# Substitutions in a minibinder against antibiotic biosynthesis monooxygenase

The target is a bacterial antibiotic biosynthesis monooxygenase.

Target sequence: MSVMVTITFPMASDEADRIVGENPHLLGAVRPLLEKHGGRFLFRLLGDGEFTDYDEYPSREAYAAFKAEAQPAIDAFEAALGVSSTDEVRDVVRLG

Starting binder sequence: NRPPEFVLTFPIELDGEPVTLIIVLDRDDDGRLRAQAFILGPDTVEVYDLVIEDSRGIGPDMSEEEARRLMRRILREIRRQ

Every structure and binding effect described here is computed, and none has been measured.

## 1. V24L

The binder's Val24, on its second strand, rests against the target's Phe43. Does V24L strengthen binding?

No, predicted binding stays about the same. Leu24 meets the same ring, and its extra carbon seems to add little. The starting design remains the parent sequence, on which the next candidate is built.

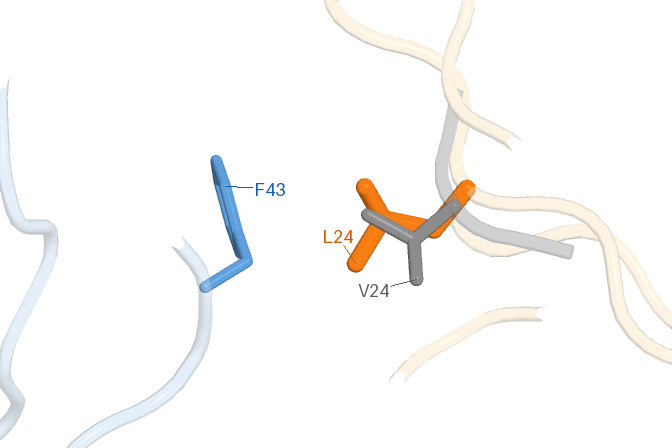
V24L beside the target's Phe43, with the old side chain in gray, the new one in orange and target residues in blue. Throughout, dashed lines are the polar contacts of just the one model drawn; the text follows the consensus of the predictions, so the two can differ.

## 2. E46I

The binder's Glu46, on its fourth strand, lies against the target's Leu95. Does E46I favour binding or disfavour it?

It favours it, in the prediction. Ile46 keeps that contact, probably giving leucine a better hydrophobic partner than a charged side chain does; its branched shape also suits a strand. This candidate becomes the parent sequence.

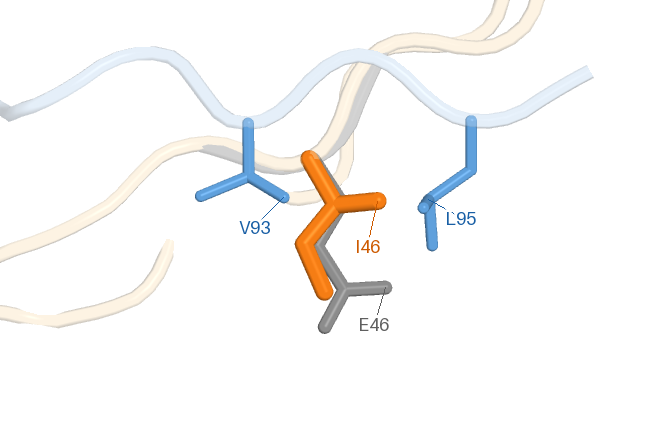
E46I with the target's Val93 and Leu95.

## 3. V24L+L50V

The binder's Val24 touches the target's Phe43, while Leu50 sits in a loop without lasting target contact. What happens when the binder carries V24L+L50V?

Predicted binding improves. Leu24 stays on Phe43 and Val50 remains off the target, but the binder's Tyr48 now reaches the target's Gly96, and its Gln81 reaches Leu95. Since V24L alone did little, L50V may help by settling the nearby loop. Both substitutions are carried forward.

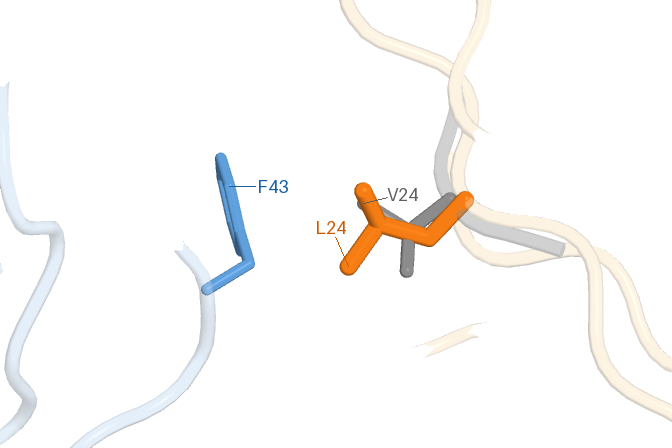
V24L next to the target's Phe43.

## 4. T9V+F38Y

The binder's Thr9, on the first strand, grazes the target's Leu45; Phe38, on the third, lies against Met4 and Phe43. Does T9V+F38Y strengthen binding?

No, predicted binding gets much weaker, and the binder cannot be placed reliably. Burying tyrosine's hydroxyl in a hydrophobic patch could be costly, but T9V may share the blame. Neither is kept.

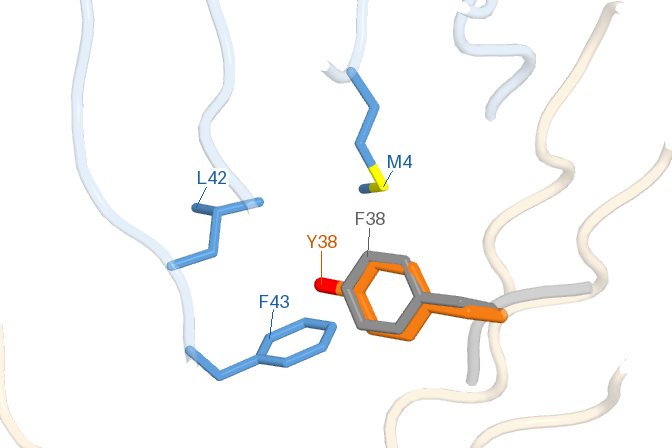
F38Y with the target's Met4, Leu42 and Phe43.

## 5. E65D

Glu65, in the binder's helix, has no persistent contact with the target. Does E65D favour binding or disfavour it?

Neither, the prediction suggests. Asp65 keeps the negative charge and also stays clear of the interface, so the target presumably sees little difference. The parent sequence stands.

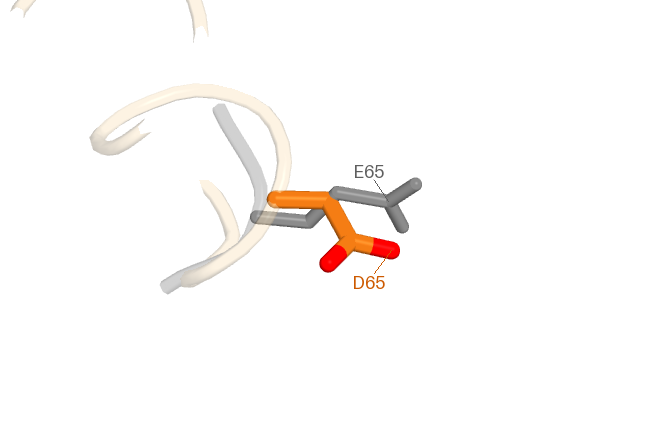
E65D, with no target residue near enough to draw.

## 6. P4F

Pro4, in a loop near the binder's N-terminus, touches the target's Phe43. What happens to binding with P4F?

It is expected to deteriorate. Phe4 only brushes the target's Leu42, and the binder's Tyr48 and Gln81 lose their contacts with Gly96 and Leu95. Proline's compact, rigid ring may hold this loop in a way phenylalanine cannot. Proline stays.

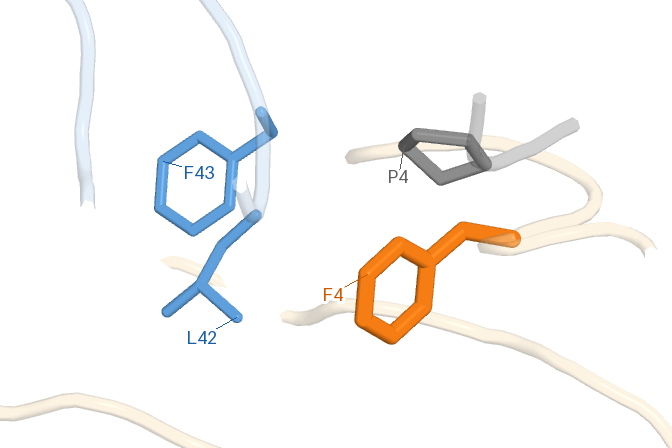
P4F near the target's Leu42 and Phe43.

## 7. T44Y+I46L

On the binder's fourth strand, Thr44 skims the target's Arg90 and Asp91, and Ile46 meets Leu95. Does T44Y+I46L strengthen binding?

No, modelled binding is far weaker, with no dependable arrangement of the complex. Both substitutions remove a β-branched residue, which might loosen the strand that pairs with the target's own. Their effects cannot be separated, and both are dropped.

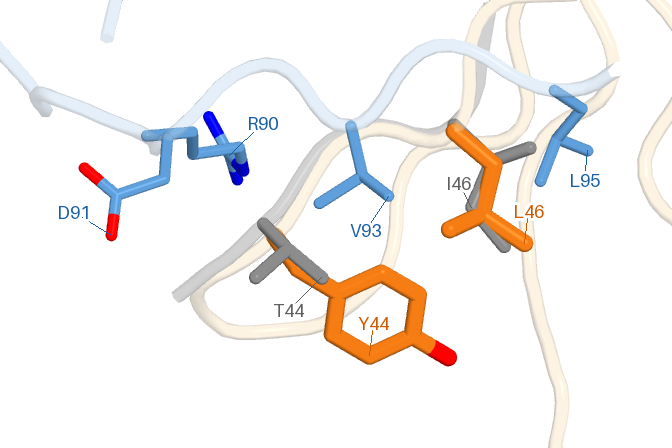
T44Y+I46L with the target's Arg90, Asp91, Val93 and Leu95.

## 8. L24V

The binder's Leu24 sits against the target's Phe43. Does going back with L24V favour binding or disfavour it?

Neither, it seems: predicted binding holds level, and valine touches the same ring. This strengthens the case that L50V supplied the gain in candidate 3. The parent sequence keeps Leu24.

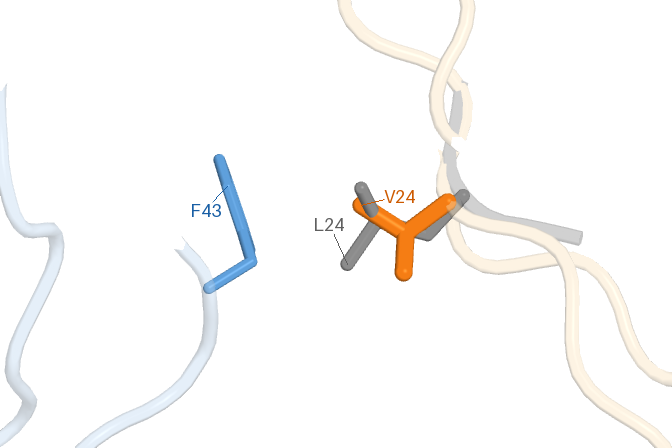
L24V beside the target's Phe43.

## 9. I12L+L25F

Ile12 and Leu25, on the binder's first and second strands, make no sustained target contact. What happens when the binder carries I12L+L25F?

Predicted binding improves. Neither new residue engages the target, while the binder's Leu40 loses touch with the target's Tyr54 and its Gln81 loses a hydrogen bond to the Gly96 backbone. The contacts do not explain the gain; better packing within the binder is one possibility. Both substitutions join the parent sequence.

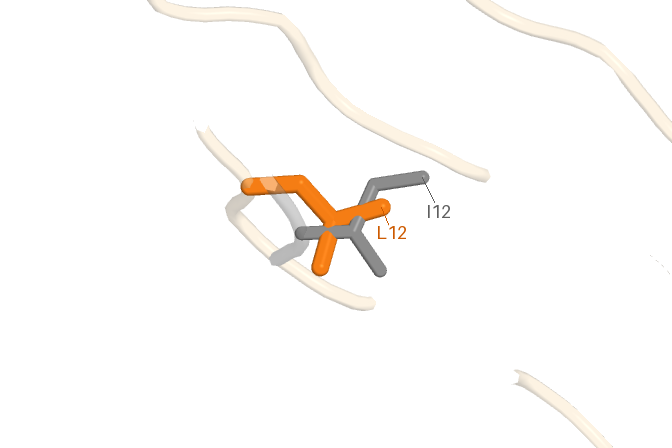
I12L, with no target residue close enough to show.

## 10. V45A+V47Y

The binder's Val45 nestles among the target's Met4, Arg90 and Val92 and forms backbone hydrogen bonds with Asp91 and Val93. Val47 continues this strand pairing with Val93 and Leu95. Does V45A+V47Y strengthen binding?

No, it is predicted to weaken it. The pairing survives, Tyr47 reaches the target's Arg94, and the binder's Gln81 regains its bond to Gly96, but Ala45 loses Val92. Alanine may underfill the site, though tyrosine could also contribute. Both valines stay.

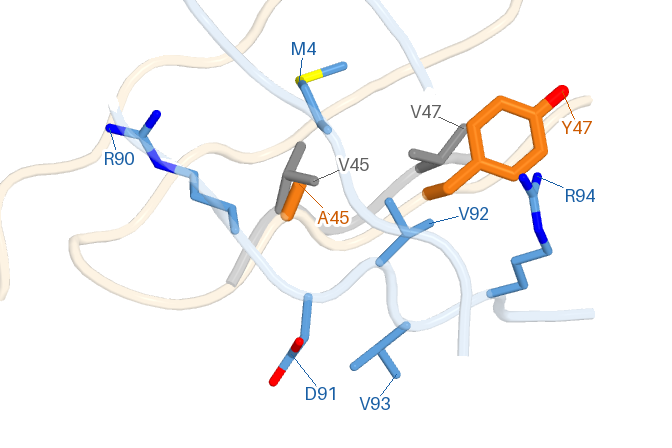
V45A+V47Y with the target's Met4 and its strand from Arg90 to Arg94.

## 11. L24F+L40T

The binder's Leu24 touches the target's Phe43, and Leu40, on the third strand, leans on Arg90. Does L24F+L40T favour binding or disfavour it?

It disfavours it, as modelled. Both contacts persist, and Thr40 adds a hydrogen bond to the target's Tyr54. The binder's Thr44 also reaches Val93 and its Gln81 bonds to Gly96, but its Val7 leaves Leu45 and its Val45 leaves Val92. The lost hydrophobic packing may outweigh these gains, whichever substitution causes it. The candidate is set aside.

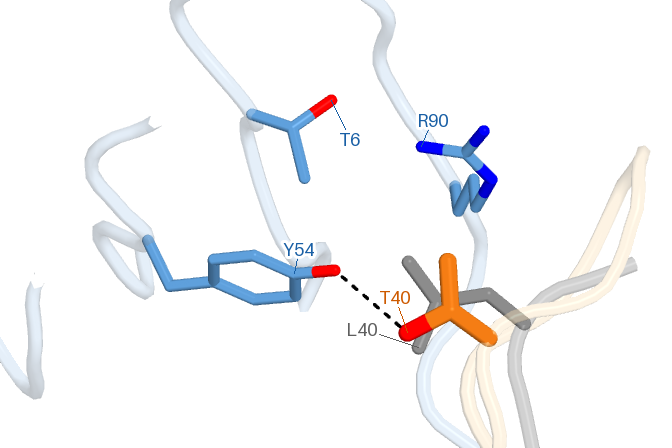
L40T with the target's Thr6, Tyr54 and Arg90.

## 12. T44V+V45W

The binder's Thr44 lightly touches the target's Arg90 and Asp91, while Val45 fits among Met4, Arg90 and Val92 within the strand pairing. What happens to binding with T44V+V45W?

It is predicted to deteriorate sharply, and no trustworthy binding position emerges. Valine resembles threonine in shape, so the bulky tryptophan is the likelier cause, though this pair cannot prove it. The parent sequence is unchanged.

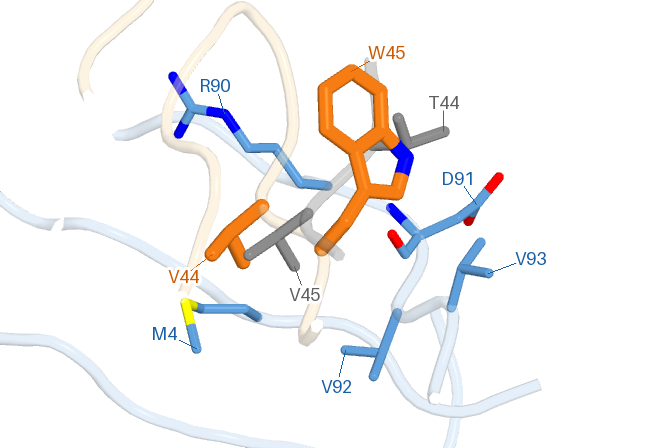
T44V+V45W laid onto the parent's pose, with the target's Met4 and Arg90 through Val93.

## 13. G41D+D43Y

In the loop before the binder's fourth strand, Gly41 hydrogen-bonds through its backbone to the target's Arg90, and Asp43 pairs backbone to backbone with Asp91. Does G41D+D43Y strengthen binding?

No, computed binding gets weaker. Both interactions remain, so the contacts offer no explanation. Glycine and aspartate often suit tight turns, and replacing either might strain this loop. Neither substitution is retained.

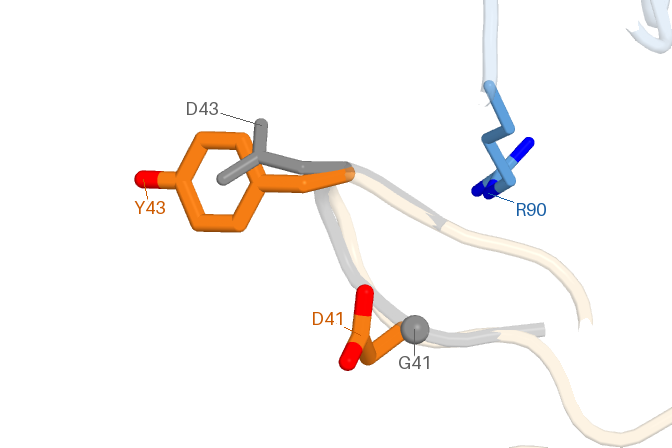
G41D+D43Y near the target's Arg90.

## 14. P42R+I46E

The binder's loop residue Pro42 grazes the target's Arg90, and Ile46 rests on Leu95. Does P42R+I46E favour binding or disfavour it?

It strongly disfavours it, in the prediction. Arg42 still only grazes Arg90, Glu46 merely brushes Val93 and Leu95, and the binder's Gln81 loses Leu95. Undoing the helpful E46I probably costs something, but so might trading a rigid proline for a positive charge near Arg90. Both are discarded.

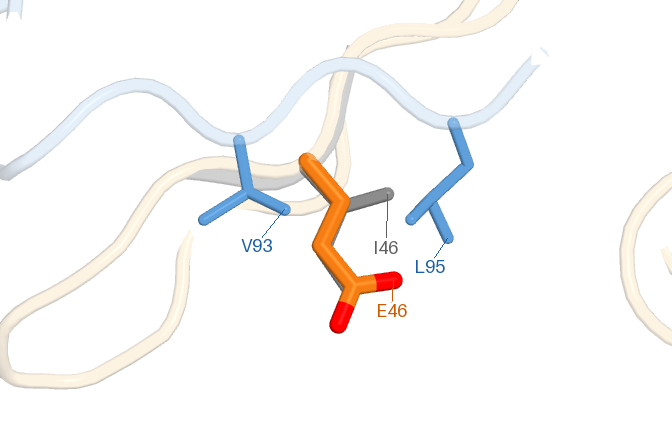
I46E with the target's Val93 and Leu95.

## 15. V45Y

The binder's Val45 contacts the target's Met4, Arg90 and Val92, with its backbone bonded to Asp91 and Val93. What happens when the binder carries V45Y alone?

Predicted binding deteriorates severely, and the binder's placement becomes uncertain. Here one substitution is responsible. Together with the alanine and tryptophan candidates, it suggests a snug site where a large ring would push the paired strands apart. Val45 stays.

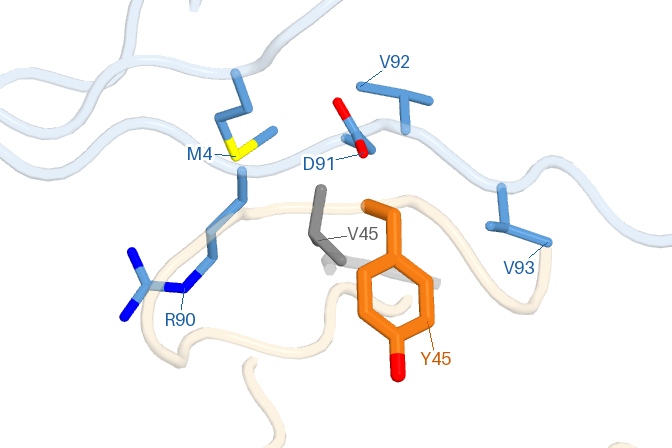
V45Y laid onto the parent's pose, with the target's Met4 and Arg90 through Val93.

## 16. V47R

The binder's Val47 makes backbone hydrogen bonds with the target's Val93 and Leu95. Does V47R strengthen binding?

No, binding is expected to be much weaker. The backbone bonds hold, but Arg47 brings a positive charge close to the target's Arg40 and Arg94. Repulsion is the likely cost, and the parent sequence keeps valine.

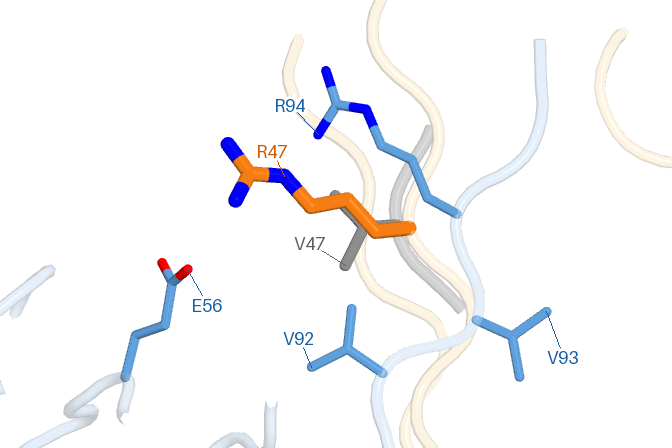
V47R with the target's Glu56, Val92, Val93 and Arg94.

## 17. F38G

The binder's Phe38 lies against the target's Met4 and Phe43. Does F38G favour binding or disfavour it?

It disfavours predicted binding heavily. Gly38 makes no lasting contact. The binder's Pro4, Leu40 and Val47 pick up the target's Phe43, Met4 and Arg94 respectively, while its Ile22 loses Leu45 and its Gln81 loses Leu95. Removing the ring probably leaves a hollow that these shifts cannot fill, and glycine may also weaken the strand. Phe38 stays.

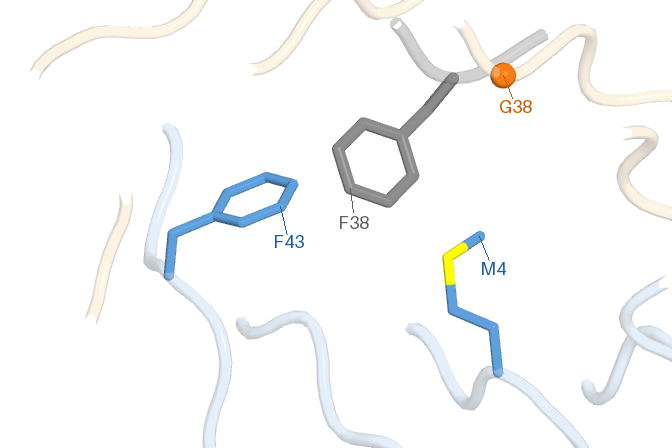
F38G with the target's Met4 and Phe43.

## The resulting design and what the target wants

The best design is candidate 9, carrying I12L+V24L+L25F+E46I+L50V. It is predicted to bind far better than the starting design, with a confidently modelled interface.

Final binder sequence: NRPPEFVLTFPLELDGEPVTLIILFDRDDDGRLRAQAFILGPDTVIVYDVVIEDSRGIGPDMSEEEARRLMRRILREIRRQ

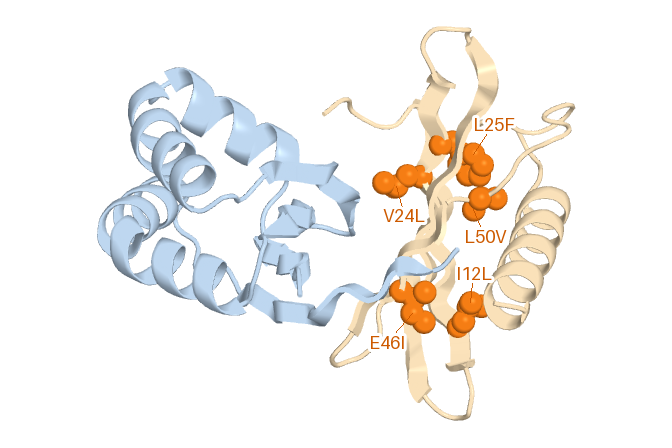
The whole final complex, with the target in pale blue, the binder in pale orange and the side chains that differ from the start as orange spheres.

The predictions favour a binder that pairs a strand with the target's Asp91 to Leu95, using the backbones of binder residues 43, 45 and 47. Valine suits position 45, where aromatic bulk appears not to fit and alanine may be too small. At 46, isoleucine is preferred to glutamate against the target's Leu95, which the binder's Tyr48 and Gln81 also touch. Position 47 does best with valine among the residues tried; avoid a positive charge there, near the target's Arg40 and Arg94.

They also favour hydrophobic cover for the target's Met4, Phe43, Leu45 and Tyr54. The binder's Phe38 appears central, supported by Val7, Ile22 and either valine or leucine at 24. Leu40 and the Gly41 backbone engage the target's Arg90. The native loop from 41 to 43 and Pro4 are best left as they start, since every candidate that alters them fares worse.

Finally, the predictions reward some changes away from the interface, namely Val50 and the pair Leu12 and Phe25, perhaps because they steady the binder's own fold. A new contact alone is a poor guide, as several candidates gain one while their predicted binding falls.